The target is a FAS1 domain-containing protein from Cyanophyceae.

Target sequence: MATIVDIAVNTPGFSTLVTAVKVANLVEALQSPGPFTVFAPNDDAFAKLPDGTITSLVQNPPQLGRILKYHVVAGAYKAADLKRMGTVTSLEGSTIPIHGDNPLEVKNATVLAADIEAENGIIHVIDTVILMGLDPAHSFQDTNIPYKV

Starting minibinder sequence: SRLRRYYELANQFMDAVEDGDEELAYRLAEEGVRRYEEEEPEEDEEYERQIKELVRMLIEAARVYLELKKQGASNKEIKNAMFNIYLKAQ

All structures and binding outcomes described here come from prediction, and none has been measured.

The first variant carries Y86L, in binder helix 4, where the tyrosine rests against target L134. The predicted consequence for complex formation is essentially nil, so the starting design remains the incumbent, the best design so far. Leucine keeps target L134 and adds L131, while the salt bridge from binder E18 to target K107 is among the contacts lost. These changes may offset each other.

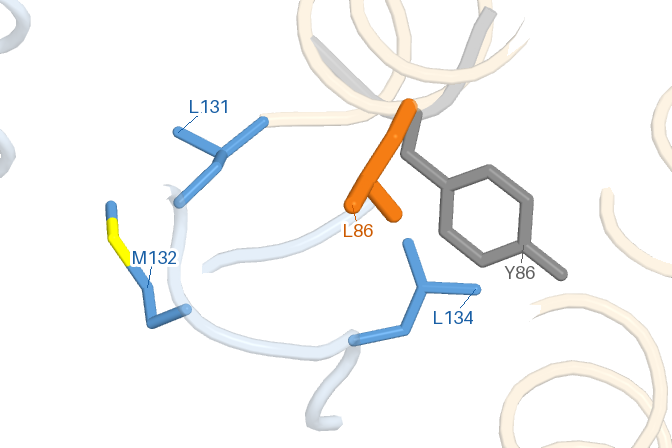
Y86L, with the old side chain in gray, the new one in orange and target L131, M132 and L134 in blue. In every panel, a dashed line is a polar contact in that particular model; the text goes by what most predictions agree on, which may be fewer bonds.

A89I replaces an alanine at the end of helix 4 that contacts target L134 and F140 and shares a backbone hydrogen bond with the latter. The replacement greatly destabilizes the modeled complex and is discarded. The binder can no longer be placed reliably, perhaps because a branched side chain does not fit where the backbones approach so closely.

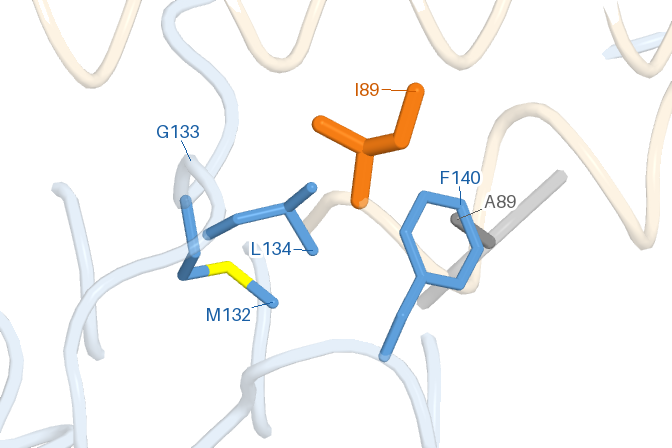
A89I beside target M132, G133, L134 and F140.

F83I alters a helix 4 phenylalanine seated against target L49, V129 and L131. It is predicted to be highly unfavorable for binding, and the incumbent stands. No dependable binding mode emerges. Isoleucine is also hydrophobic, so this patch probably needs the reach and broad face of the ring.

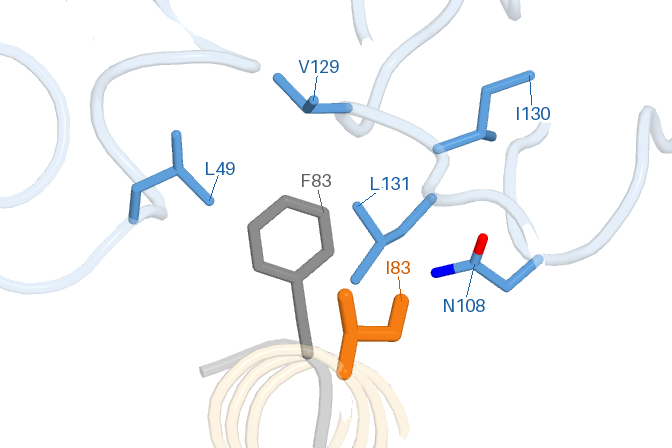
F83I overlaid on the incumbent's pose, with target L49, V129 and L131.

The next variant combines L87N and A89L in helix 4. Binder L87 contacts target L57 and L131, while A89 lies against target L134 and F140. This variant is expected to bind far worse and is dropped. Its position on the target is uncertain. Either a polar amide on a hydrophobic surface or extra bulk at position 89 could be responsible.

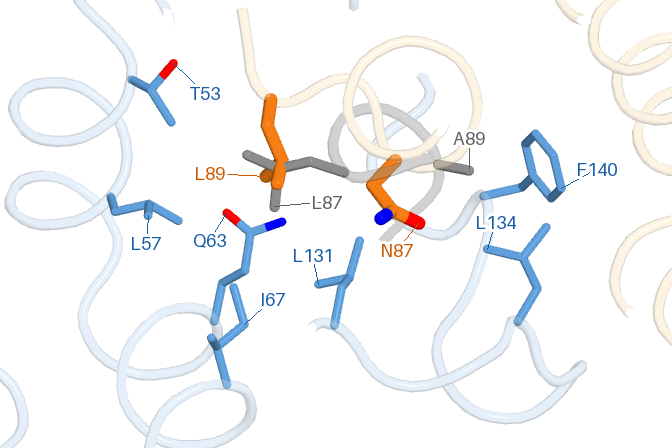
L87N and A89L overlaid on the incumbent's pose, with target L57, L131, L134 and F140.

A89Y puts an aromatic ring in place of the same alanine next to target L134 and F140. Predicted affinity is much lower than the incumbent's, and again no reliable complex forms. Together with the isoleucine and leucine results, this suggests that the site has room for only a small side chain.

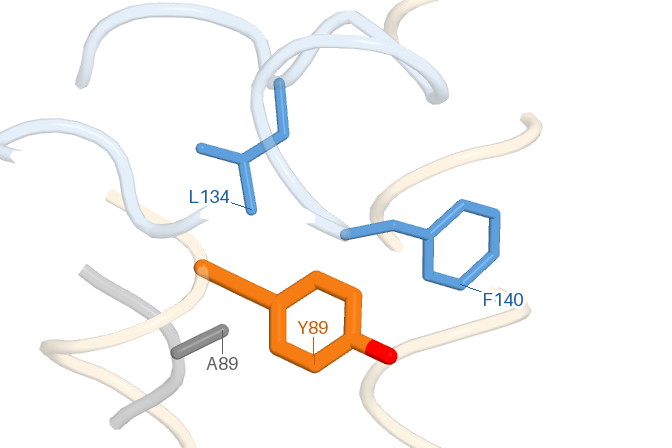
A89Y beside target L134 and F140.

M82Q is paired with Q90I. Binder M82, in helix 4, has no persistent target contact; the terminal Q90 touches target L131 and L134 and hydrogen bonds to R66 and the M132 backbone. The model suggests that the pair tightens binding, and this variant becomes the incumbent. Q82 stays off the interface, while I90 contacts target L131 and M132 and uses its backbone to bond to R66. The binder shifts, bringing its M14 onto target L134. A better hydrophobic fit at the terminus is plausible, although neither replacement is tested alone.

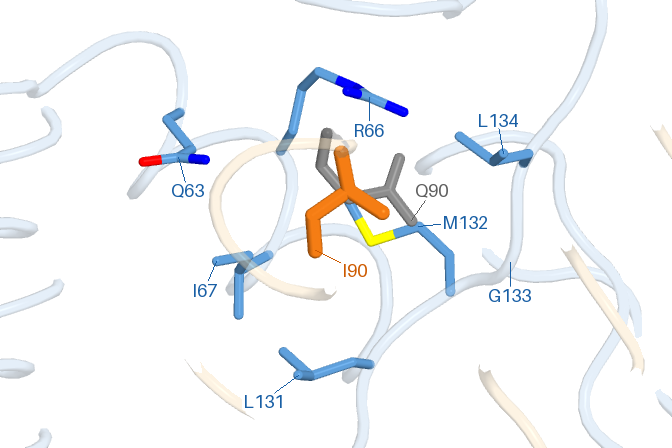
Q90I among target R66, I67, L131, M132 and L134.

N11I and L54V come next. Binder N11, in helix 1, contacts target L134 and hydrogen bonds to its backbone; L54, in helix 3, only grazes target L134 and F140. The computed effect on complex formation is a large loss, and neither is kept. The binder has no well-defined placement. Isoleucine cannot supply the side-chain hydrogen bond, which may matter, but the shorter valine could also contribute.

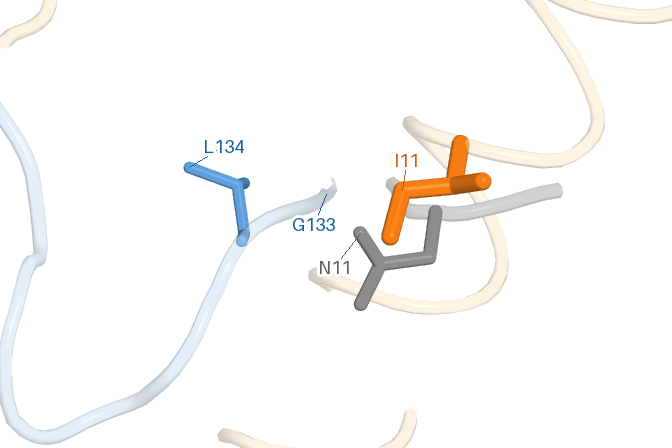
N11I overlaid on the incumbent's pose, with target G133 and L134.

M57Y changes a helix 3 residue with no lasting target contact in the incumbent, and the accompanying F83S changes the ring now lying against target L49, P50 and L131. Together they strongly destabilize the predicted complex and are rejected. No trustworthy pose remains. Loss of the ring is a likely cause, given F83I, though the tyrosine's part is unknown.

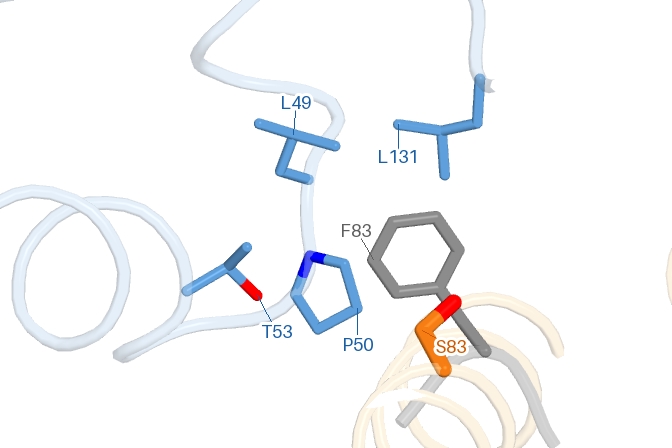
F83S overlaid on the incumbent's pose, with target L49, P50, T53 and L131.

A10E replaces a helix 1 alanine in marginal contact with target L134. It is unfavorable for binding in the model and is not retained. The binder adopts a different pose, in which the glutamate finds no consistent partner. A charge may be poorly tolerated so near a hydrophobic contact.

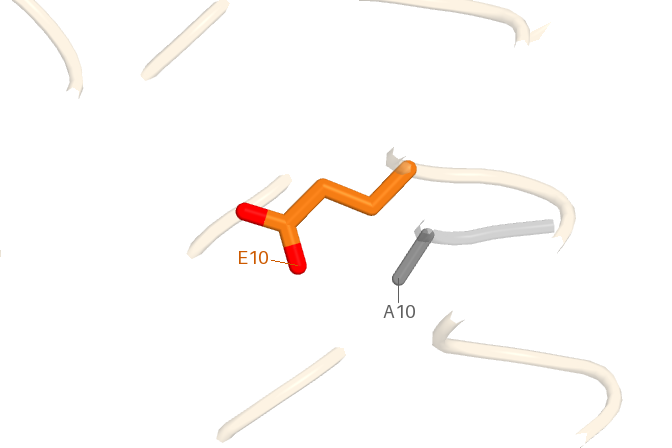
A10E, with the incumbent overlaid on the new pose and no target residue near enough to draw.

L3M in helix 1 and Q50N in helix 3 both alter residues without sustained target contacts. The variant is predicted to bind much worse, leaving the incumbent in place. It cannot be positioned with confidence, and the contacts do not explain why.

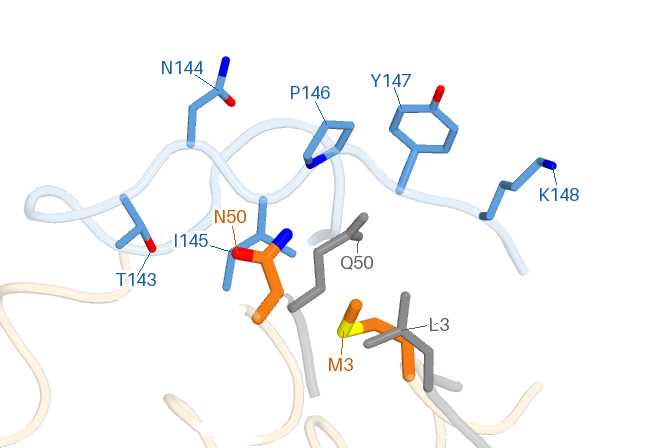
L3M and Q50N overlaid on the incumbent's pose, with target residues T143 through K148.

K79Y replaces a helix 4 lysine that makes no regular contact with the target. Computed affinity is much higher, and the variant becomes the incumbent. The tyrosine meets target N108 and hydrogen bonds to the backbone of V129 and L131. The pose shifts, and binder K76 gains a hydrogen bond to target T110 and a salt bridge with D127. The rigid ring probably holds its hydroxyl against backbone groups that the flexible lysine left unused.

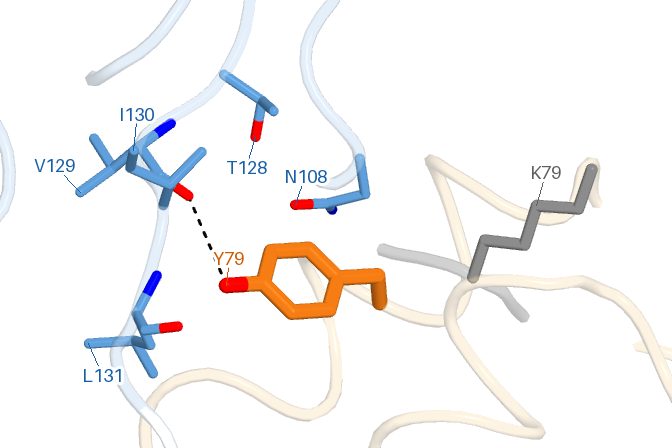
K79Y, with the incumbent overlaid on the new pose, near target N108, V129 and L131.

E18D is combined with E46K. Binder E18, in helix 1, forms a salt bridge with target K107 and touches N108; binder E46 hydrogen bonds to target T143 and contacts I145. Modeling indicates that the pair loosens binding greatly, and it is set aside. D18 keeps the salt bridge but not the contact with target N108, and K46 merely brushes target N144. The shorter reach, the charge reversal or both may account for the loss.

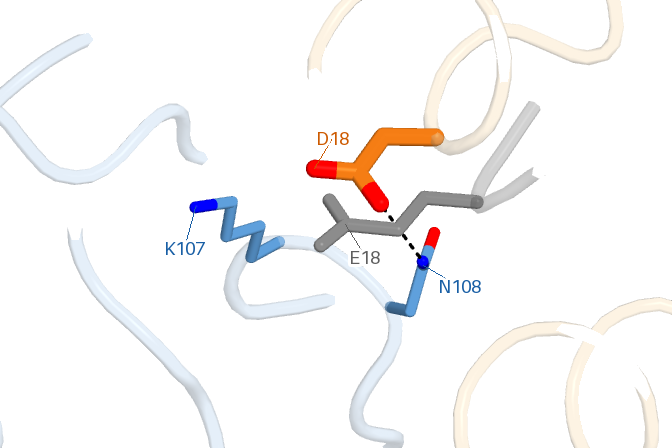
E18D beside target K107 and N108.

Y47E and L66E introduce two glutamates into helix 3, where Y47 lies against target I145 and L66 has no stable target contact. The predicted consequence for complex formation is a gain, and both pass into the incumbent. Neither glutamate engages the target steadily, and binder Y79 loses its contact with target N108. The added negative charge might help indirectly, but the contacts offer no explanation.

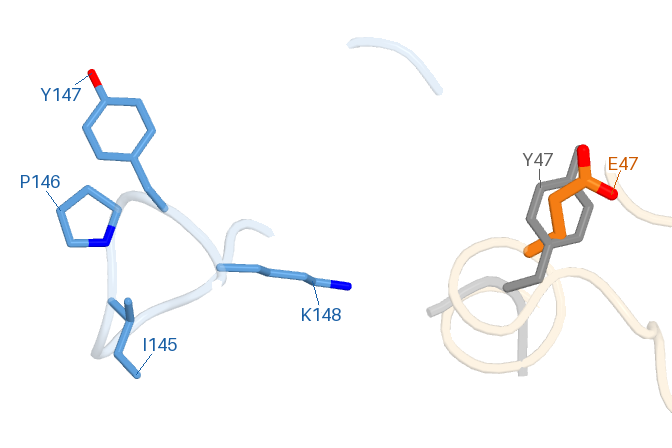
Y47E near target I145, P146, Y147 and K148.

M14Y replaces the helix 1 methionine that leans on target L134. It destabilizes the modeled complex and is not carried forward. The tyrosine gives up that contact and only skims target K107 and L131. A flexible methionine probably fits around the target leucine more readily than a rigid ring does.

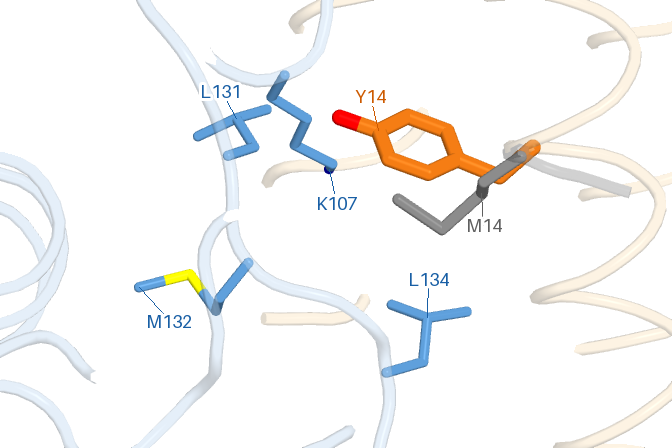
M14Y among target K107, L131, M132 and L134.

The next variant joins L54A with A81L. Binder L54 now contacts target F140, and A81, in helix 4, lies just within reach of target P50. The combination is predicted to be very unfavorable for binding and is dropped. Neither new residue holds a target contact, and the binder shifts, separating its M14 from target L134 and its E18 from target N108. Lost support for target F140 may contribute, as may the bulk added at binder position 81.

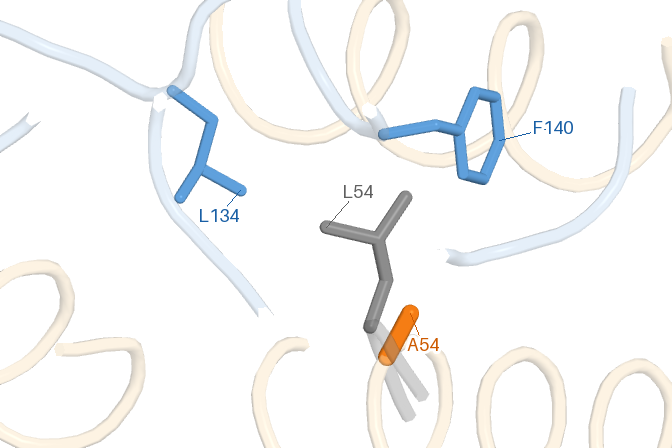
L54A near target L134 and F140.

N11H is tested with E53K. Binder N11 contacts target G133 and L134 and bonds to the L134 backbone, while E53, in helix 3, lies along target F140. The variant is expected to bind far worse than the incumbent. Histidine preserves the asparagine's contacts, but target F140 loses its contacts with binder positions 53 and 54 and its backbone hydrogen bond from binder R49. This points toward the charge reversal, without isolating it.

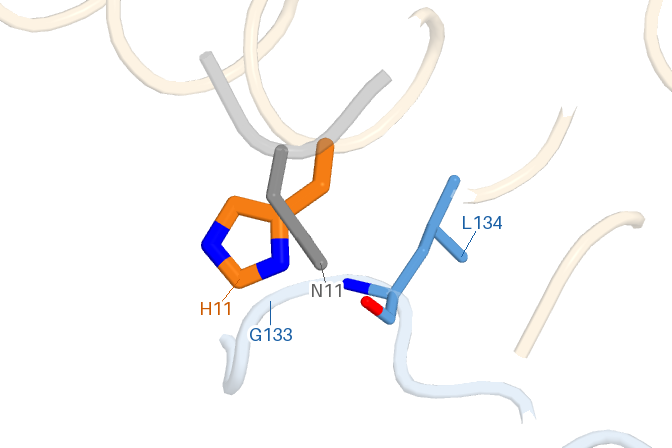
N11H beside target G133 and L134.

N11S and E18W both fall in helix 1, replacing the asparagine at target G133 and L134 and the glutamate at target K107 and N108. Predicted affinity falls far below the incumbent's. Serine keeps the hydrogen bond to the target backbone but not the surrounding packing, and tryptophan reaches target K107 and N108 but cannot form a salt bridge. Either loss could underlie the result.

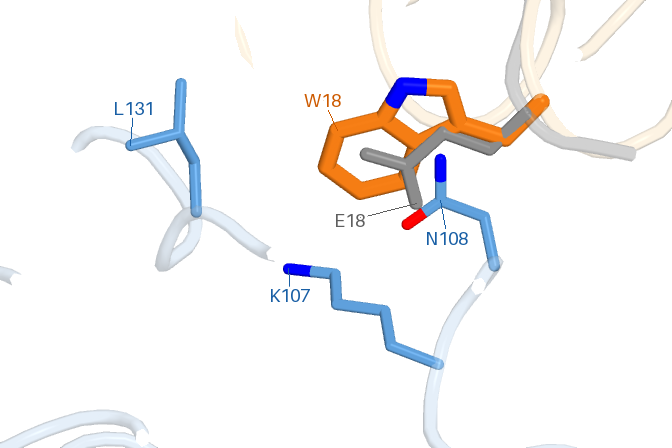
E18W near target K107, N108 and L131.

F83L is paired with I90M. Binder F83 contacts target L49, T53, V129 and L131; binder I90 contacts target I67, M132 and L134 and bonds through its backbone to Q63. The modeled complex suggests looser binding, so the incumbent stays. Leucine loses target T53, while methionine trades target I67 for L131 and loses the Q63 bond. Both are still hydrophobic, which suggests that shape matters at one or both sites.

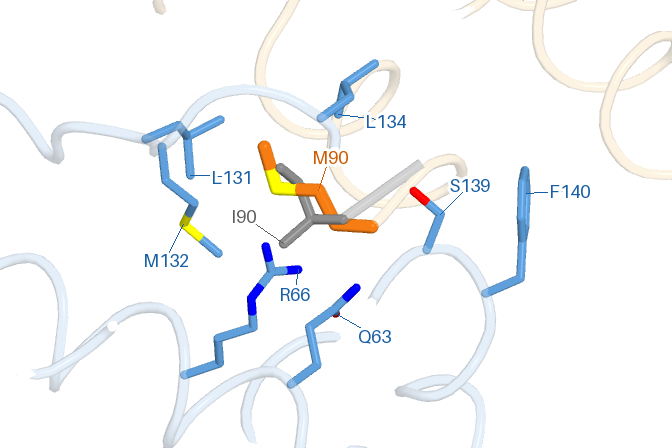
I90M among target Q63, L131, M132 and L134.

N11K comes with E46Q. The asparagine sits against target G133 and L134, bonded to the backbone of the latter, whereas binder E46 has no consistent target contact in this incumbent. The computed effect on complex formation is a large loss, and the pair is rejected. Lysine lacks the hydrogen bond and scarcely reaches target L134, and glutamine only grazes target N144. Binder Y7, M14 and R49 also lose contacts. Disruption around position 11 seems the likelier cause, though it is not tested separately.

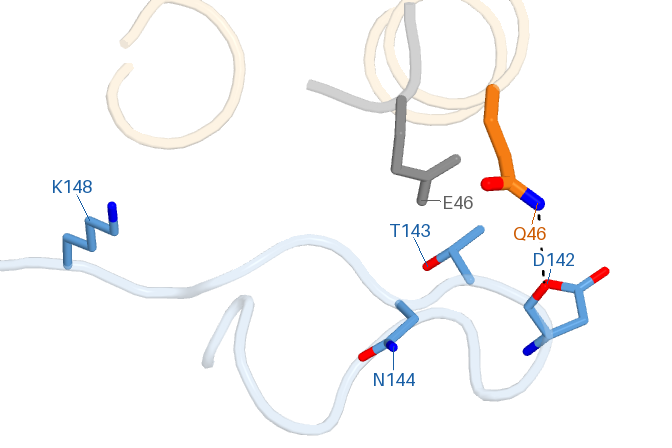
E46Q near target D142, T143, N144 and K148.

The best design overall carries Y47E, L66E, K79Y, M82Q and Q90I. It is predicted to bind far better than the starting design, and its interface is modeled with confidence.

Final sequence: SRLRRYYELANQFMDAVEDGDEELAYRLAEEGVRRYEEEEPEEDEEEERQIKELVRMLIEAARVYEELKKQGASNKEIYNAQFNIYLKAI

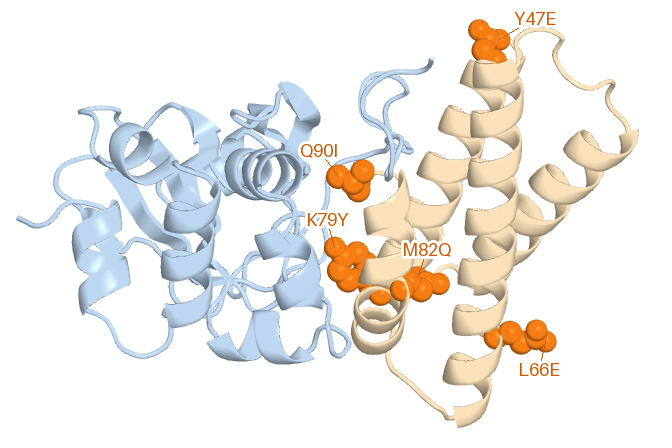
The final complex, with the target in pale blue, the binder in pale orange and the side chains that differ from the start as orange spheres.

The predictions favor a binder whose helix 4 covers the hydrophobic surface formed by target L49, L57, V129, L131 and L134. On the binder, that means phenylalanine at 83, leucine at 87 and a small alanine at 89, probably followed by isoleucine at 90; position 86 accepts tyrosine or leucine. The clearest single gain comes from tyrosine at 79, which hydrogen bonds to the target backbone, with binder K76 pairing with target D127 nearby.

In helix 1, the favored arrangement places Y7, N11 and a flexible M14 around target L134, with a glutamate at 18 reaching target K107. In helix 3, R49, E53 and L54 hold target F140. The preferences at binder positions 11, 18, 53, 54, 87 and 90 are less certain because they rest on paired replacements, as does the unexplained benefit of glutamates at 47 and 66.

The predictions disfavor bulk at binder position 89, loss of the ring at 83, glutamate at 10 and tyrosine at 14. Variants that replace N11 or E18, shorten L54, or reverse the charge at 46 or 53 also fare poorly. Even mild replacements at positions without target contacts can be costly, as L3M with Q50N shows.